A binder for this bacterial Trm112 family protein faced a mixed surface, where leucines, isoleucines and prolines, mostly in loops, lay among acidic and basic side chains. The chemical problem was to cover the nonpolar groups without stranding the charged ones away from water.

Target: MERVDPELVEILVCPKTRENVELASVEIVEKINQAISAKRIRNVDDQPVTEALQDGLIRDDGKIIYPIRDCIPVMLIGEGIPMDQLD

Starting binder: QQEEFQLIISAIITLLEEKLQLSKKLTKEEIEKITKTFAEAKKVIKNAPGEEARKIVRQIFRKIKEIIKQ

Here is the predicted structure of the unmutated complex.
Amino acid sequence: MERVDPELVEILVCPKTRENVELASVEIVEKINQAISAKRIRNVDDQPVTEALQDGLIRDDGKIIYPIRDCIPVMLIGEGIPMDQLD
Amino acid sequence: QQEEFQLIISAIITLLEEKLQLSKKLTKEEIEKITKTFAEAKKVIKNAPGEEARKIVRQIFRKIKEIIKQ
């Protein structure tokens, strides 16, 4: 499966705060997918996240990850996933 | 499906537009050309399958990155 364009990632920012985002590490993606599989993850819109992430864009402060679907970043405020659900 | 995909692409375009507006290197002409390119892209992706829309986003991104790098 093709990965997201790294040049696109470089210029994107969080749609809410305008803080920088970067491609999440494999470790972070695996961790969140385990929680998704366990049905413990909701997005900012309080909807269950049921589909495993292929990739994600994590905000520089580590608090929010935006999913990447079909190599396209989902830069919608409500689709962001609060990272404090992993603690 | 198609409407959700259009929202995702429009959000990306909006973020790119904002970044370009903050750039002091762009002339009024360049801003206008990019804005027109974005408007045309939004029209095209309304009916485009996801593969074609991805190509359009990549083309827009390359154009914008070239303009910013001047």
């Amino acid at each position: 499966m093709e990965r997201v364009d790294p040049e696109l990632v470089e210029i994107l920012v969080c749609p809410k705060t305008r803080e920088n985002v970067e491609l999440a590490s494999v470790e972070i993606v695996e961790k969140i997918n385990q929680a998704i599989s366990a049905k413990r993850i909701r997005n900012v819109d309080d909807q269950p996240v049921t589909e495993a992430l292929q990739d994600g864009l994590i905000r520089d402060d580590g608090k929010i990850i935006y999913p990447i679907r079909d190599c396209i970043p989902v830069m919608l405020i409500g689709e962001g996933i609060p990272m404090d659900q992993l603690d | 499906q198609q409407e959700e995909f259009q929202l995702i692409i429009s959000a990306i375009i909006t973020l790119l537009e904002e970044k370009l507006q903050l750039s002091k290197k762009l002339t009024k002409e360049e801003i206008e050309k990019i804005t027109k390119t974005f408007a045309e892209a939004k029209k095209v992706i309304k009916n485009a399958p996801g593969e074609e829309a991805r190509k359009i986003v990549r083309q827009i991104f390359r154009k914008i990155k070239e303009i910013i790098k001047q």

Every structure and effect described here came from computation rather than measurement. Each design was compared with the reference, the best binder up to that point. All mutations were in the binder, and target residues are labelled as such.

## Design 1

I12V/E18W/R54V/F61Y altered both binding helices. In helix 1, I12 had touched target P73 and E18 had paired with target R18. In helix 3, R54 had met target D70 and I72, while F61 lay against target D5, E7, L8 and I11. The combination was expected to reduce affinity, and it yielded no reliable bound structure. Removing the charged partners of target R18 and D70 was a plausible cause, though no mutation was isolated.

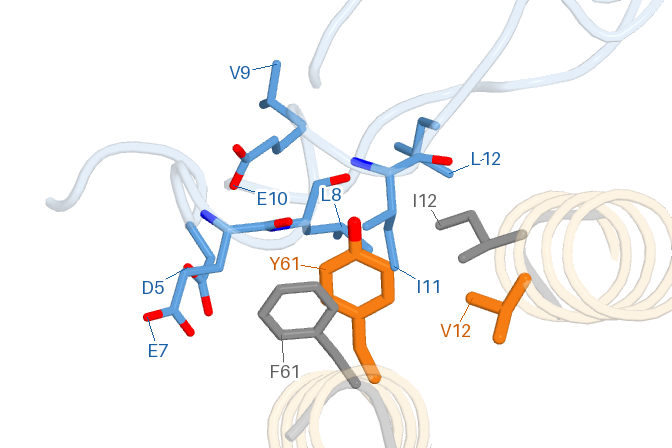
F61Y and I12V are overlaid on the reference pose near target D5, E7, L8, I11 and L12, with old side chains gray, new ones orange and target residues blue. Dashes in these pictures mark polar contacts in a single prediction; the description keeps to bonds found in a majority of the models.

## Design 2

L16M replaced a helix 1 leucine that rested on target I11. Affinity was expected to rise, and this design became the reference. Methionine kept that contact and reached target L12, while binder K19 gained a hydrogen bond to the backbone of target E10. The longer, unbranched chain probably fitted this nonpolar patch more closely.

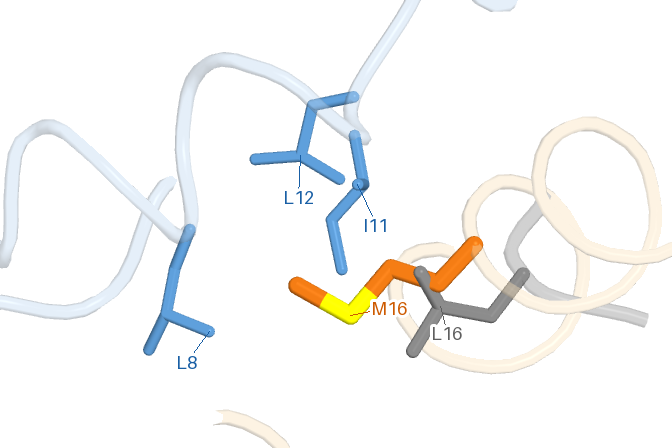
L16M is shown with target L8, I11 and L12.

## Design 3

I68R changed a helix 3 residue that also touched target I11. It was expected to reduce affinity. The complex could not be modelled with confidence, perhaps because a bulky charged group suited the nonpolar surroundings poorly.

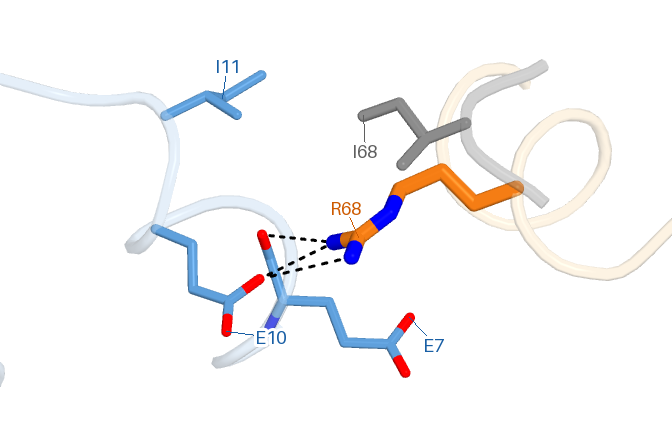
I68R is shown with target E7, E10 and I11.

## Design 4

L15Y/M16W/L20I reshaped helix 1, where L15 had lain against target V13, P15, R18 and M75, M16 against target I11 and L12, and L20 against target I11. A large loss of affinity was predicted, with no dependable pose. The aromatic rings may have crowded a surface already closely fitted.

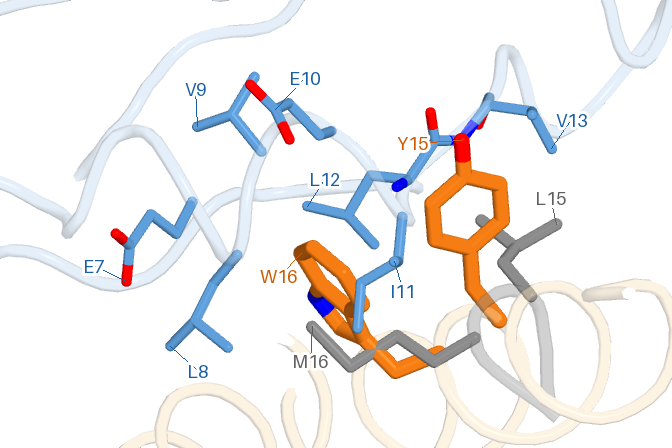
L15Y and M16W are overlaid on the reference pose near target I11, L12 and V13.

## Design 5

In I9V/L22A/K42R, only I9 of helix 1 had a steady partner, target I72. Affinity was expected to stay about the same, so the reference was kept. None of the new residues held a contact, suggesting that the reach from position 9 was dispensable.

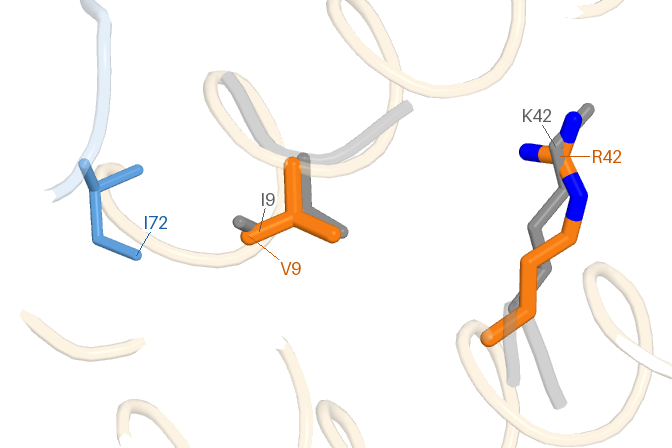
I9V and K42R are shown with target I72.

## Design 6

E18V/L20I/K65R affected the E18 salt bridge to target R18, the L20 contact with target I11, and the salt bridges from K65 in helix 3 to target D5 and E7. These mutations were expected to reduce affinity sharply, and the binder's placement became uncertain. Arginine preserved the charge at 65, making the lost acid at 18 a likelier, though unproven, cause.

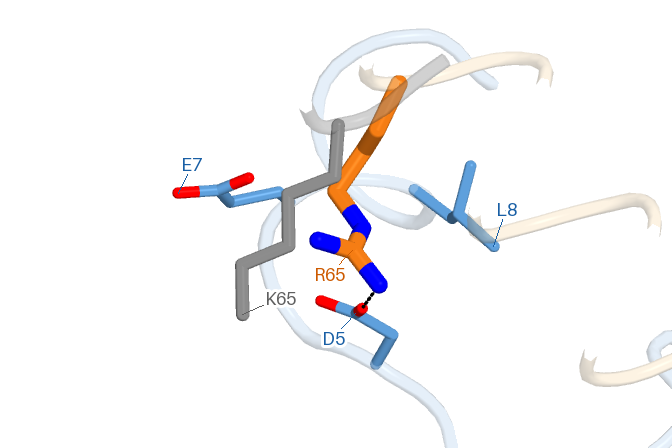
K65R is shown with target D5, E7 and L8.

## Design 7

E4Q/I9V/L15I/E18Q ran along helix 1. E4 had sat near the like charge of target E79, I9 on target I72, L15 around target P15 and M75, and E18 against target R18. Predicted affinity fell steeply, without a credible pose. Since I9V had been tolerated earlier, suspicion fell on the neutralized acids or the altered branching at 15.

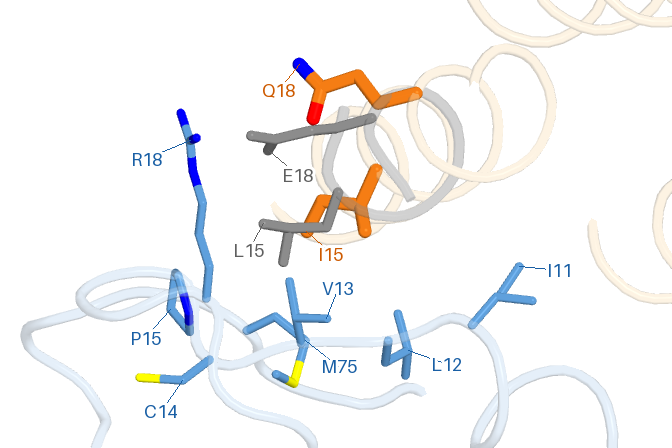
L15I and E18Q are shown with target L12, V13, P15, R18 and M75.

## Design 8

E18R alone reversed the charge of the glutamate paired with target R18. This was expected to reduce affinity greatly. No trustworthy complex emerged, probably because attraction had become repulsion. The result also lent weight to position 18 as a factor in earlier losses.

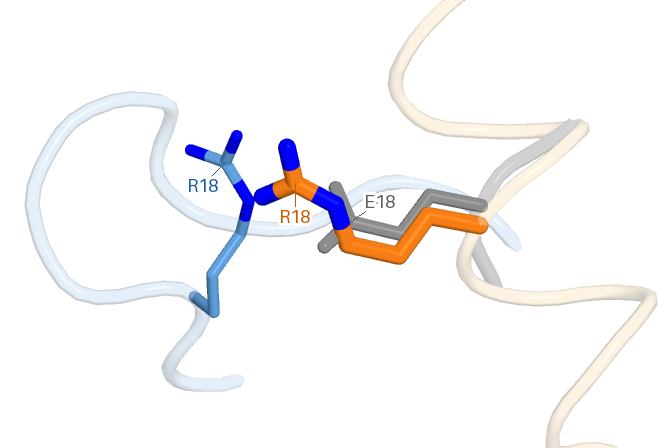
E18R is overlaid on the reference pose beside target R18.

## Design 9

I9D/E18D/K19N changed the contacts of I9 with target I72 and E18 with target R18. K19 had lain across target I11 and V13, hydrogen bonding to target N20 and the target E10 backbone. Much lower affinity was expected, and the pose was unresolved. The shorter chains at 18 and 19 may have fallen short of their partners, while D9 put a charge near nonpolar surface.

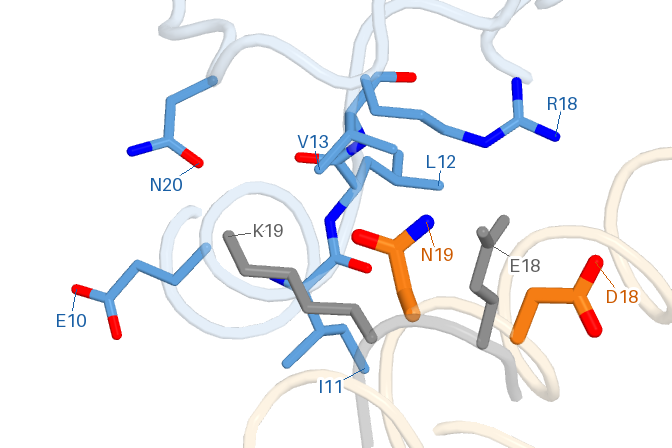
K19N and E18D are overlaid on the reference pose near target E10, I11, V13, R18 and N20.

## Design 10

K19F/R54K/Q70D replaced the same lysine, the arginine paired with target D70, and a terminal glutamine with no steady partner. The set was expected to reduce affinity substantially and gave no convincing complex. Phenylalanine could not make lysine's side-chain hydrogen bonds, a possible explanation that was not tested alone.

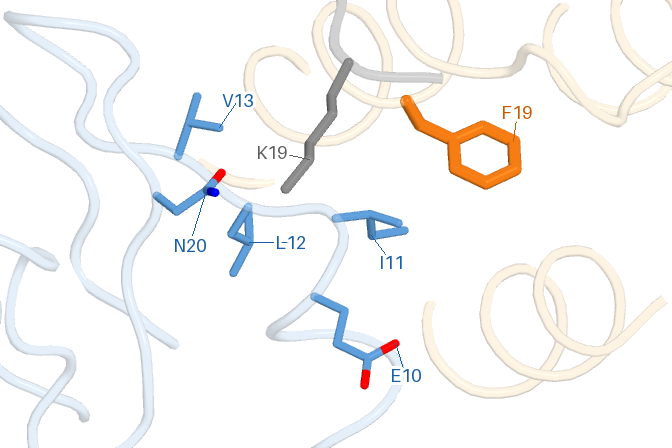
K19F is overlaid on the reference pose near target E10, I11, V13 and N20.

## Design 11

K65L removed the lysine that bridged to target D5 and E7. Little change in affinity was expected, and the reference stood. Leucine settled against target E7 and L8, and binder L7 picked up target L76. Nonpolar contact apparently made up for the lost salt bridges.

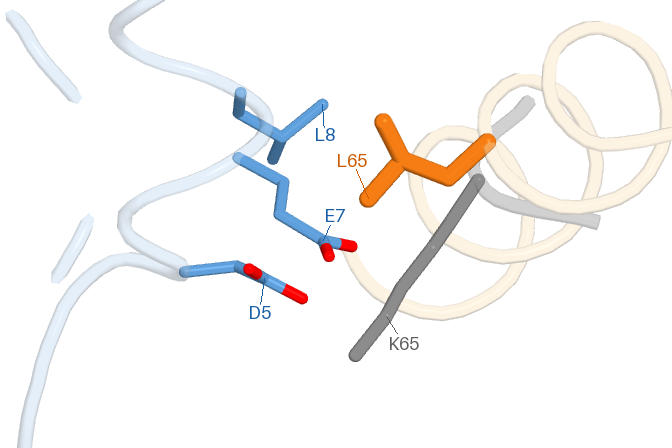
K65L is shown with target D5, E7 and L8.

## Design 12

I8T/R54K/I60L changed I8, which had touched target V74 and L76, R54, the partner of target D70, and I60, which had no steady contact. Together they were expected to enhance affinity, and all were carried forward. T8 hydrogen bonded to the backbone of target P73 and M75. K54 kept the salt bridge and touched target I72, while binder R58 reached the target D70 backbone. Satisfying exposed loop backbone may have helped, although the credit could not be divided.

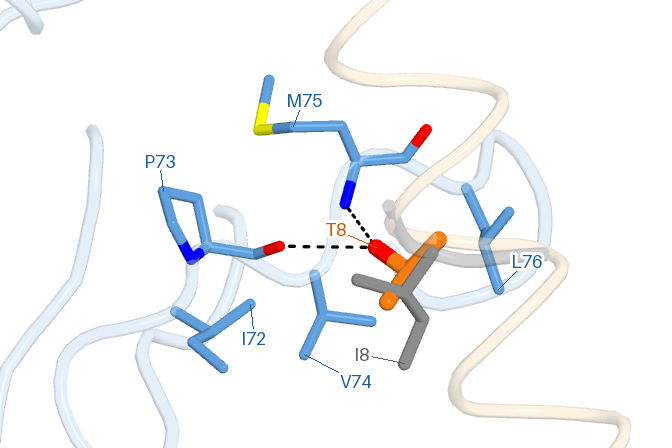
I8T is shown with target P73, V74, M75 and L76.

## Design 13

In E3R/V57F/K69H, E3 had lacked a steady partner, while in helix 3 V57 had touched target I72 and K69 had paired with target E7. Predicted affinity improved, making this the reference. F57 spanned target L8 and I72, H69 hydrogen bonded to target E7, and R3 stayed free. The ring's wider nonpolar coverage was a plausible contributor.

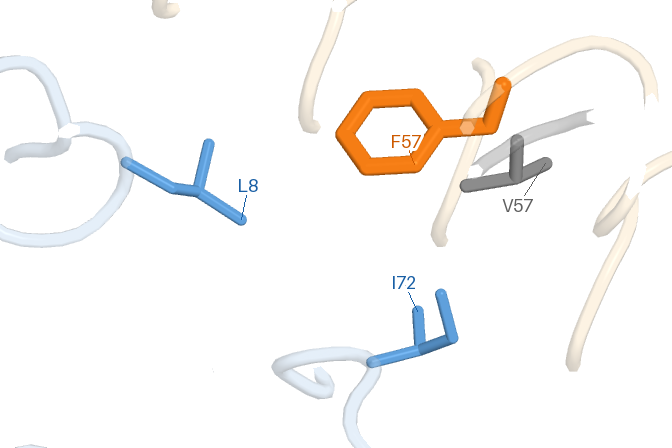
V57F is shown with target L8 and I72.

## Design 14

F5W enlarged a helix 1 ring that lay on target D70 and I72. It was expected to enhance affinity and was retained. Tryptophan extended the contact to target R69, and binder R58 paired with target D70, although binder E4 lost its salt bridge to target R69. The broader indole probably covered this loop more fully.

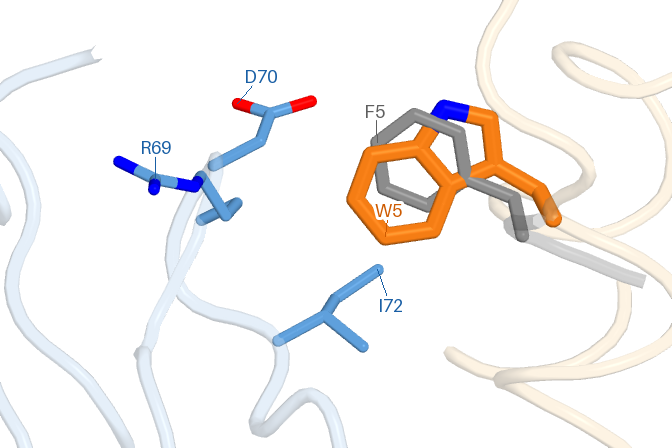
F5W is shown with target R69, D70 and I72.

## Design 15

T8I/I12V/E29K/R58F restored isoleucine at 8, where threonine by then touched only target V74. I12 had rested on target P73, R58 had paired with target D70, and E29 in helix 2 had no steady partner. Higher affinity was expected, and this became the reference. I8 kept target V74, V12 met target L12 and M75, and F58 lay on target C71 and I72. K29 remained free, and binder E4 regained target R69. Added nonpolar packing may have outweighed the lost salt bridge, particularly as K54 still paired with target D70.

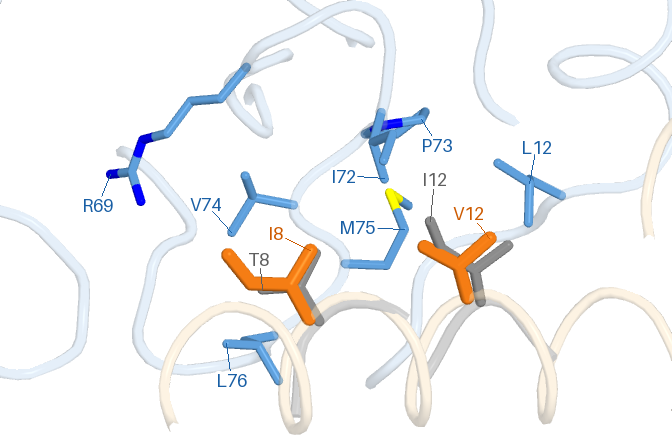
I12V and T8I are shown with target L12, P73, V74, M75 and L76.

## Design 16

K65N shortened the lysine that paired with target D5 and leaned on target E7. The expected effect was a large drop in affinity, and no well-defined pose remained. Given that leucine had been tolerated, asparagine probably offered neither lysine's charge nor leucine's nonpolar surface.

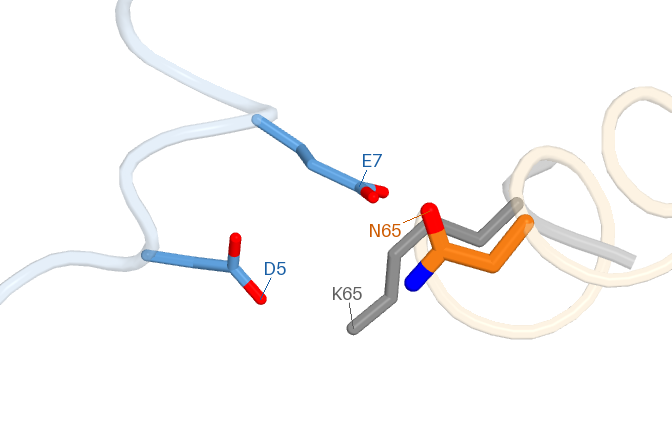
K65N is overlaid on the reference pose near target D5 and E7.

## Design 17

L15I/E18K/F57N/F61Y touched both helices. L15 had met target L12, P15 and M75, and E18 target R18. F57 had covered target L8 and I72, and F61 target D5, E7 and L8. The design was expected to reduce affinity severely and could not be placed reliably. Charge reversal at 18 echoed design 8, and losing the ring at 57 may have added to the damage.

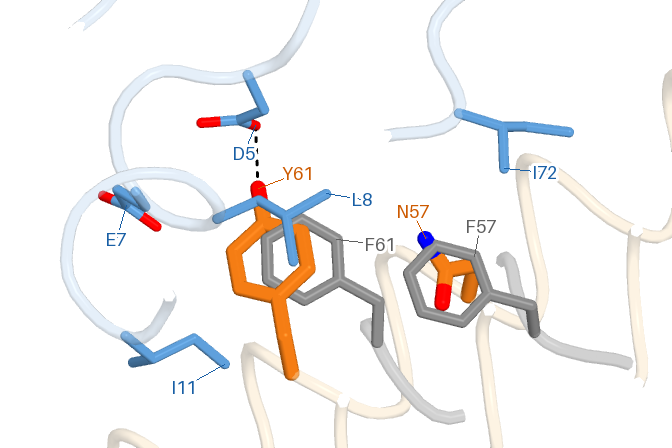
F61Y and F57N are shown with target D5, E7, L8, I11 and I72.

## Design 18

E4D/L15P/L20E/F61Y changed the E4 salt bridge to target R69, the L20 contact with target I11, and the same L15 and F61 contacts. Affinity was expected to fall markedly. D4 and E20 had no steady partners, and binder P15 touched only target V13. Y61 hydrogen bonded to target D5 and the target L8 backbone, but binder M16 and F57 lost target L8. Proline may have distorted helix 1, costing more than the hydrogen bonds returned.

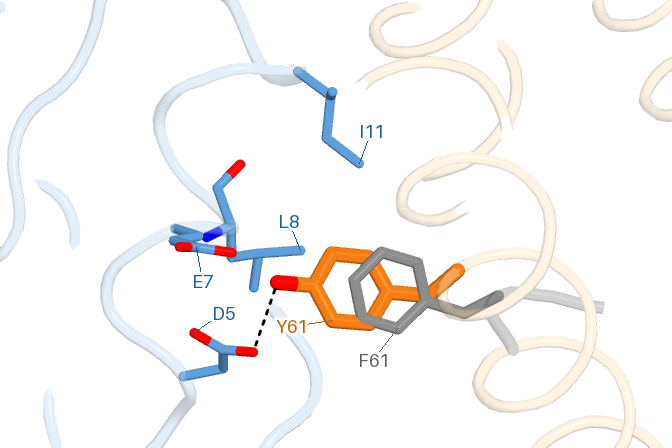
F61Y is shown with target D5, E7, L8 and I11.

## What the predictions favored

Design 15 was the best overall, with a confidently modelled interface and far higher predicted affinity than the start.

Final binder: QQREWQLIISAVITLMEEKLQLSKKLTKKEIEKITKTFAEAKKVIKNAPGEEAKKIFFQLFRKIKEIIHQ

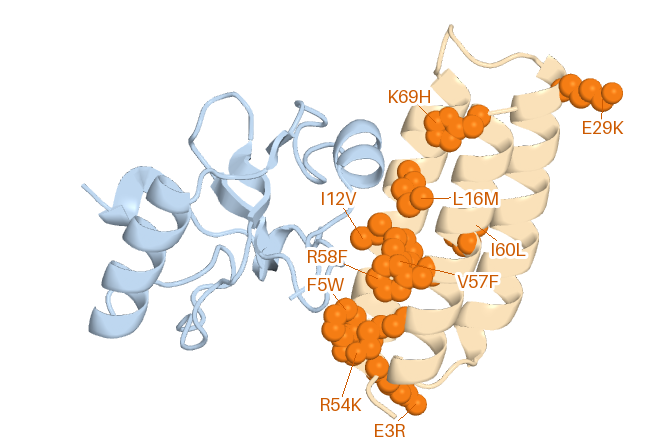
The final complex is shown with the target pale blue, the binder pale orange and side chains differing from the start as orange spheres.

The predictions favored a nonpolar center built from binder helices 1 and 3. Aliphatic chains at 8, 12, 15, 16 and 20 covered target L8, I11, L12, P15, V74 and M75, while aromatic rings at 5, 57 and 58 gathered around target I72 and F61 lay on target L8. M16 and W5 had the clearest support, each having improved predicted affinity alone.

Around that center, the favored binder placed glutamate at 18 against target R18, lysine at 19 by target E10 and N20, and a positive charge at 54 by target D70. Position 65 accepted lysine or leucine.

The clearest things to avoid were arginine at 18 or 68 and asparagine at 65. Replacing L15, K19, L20 or F61 also always accompanied lower predicted affinity, though only in combination with other mutations.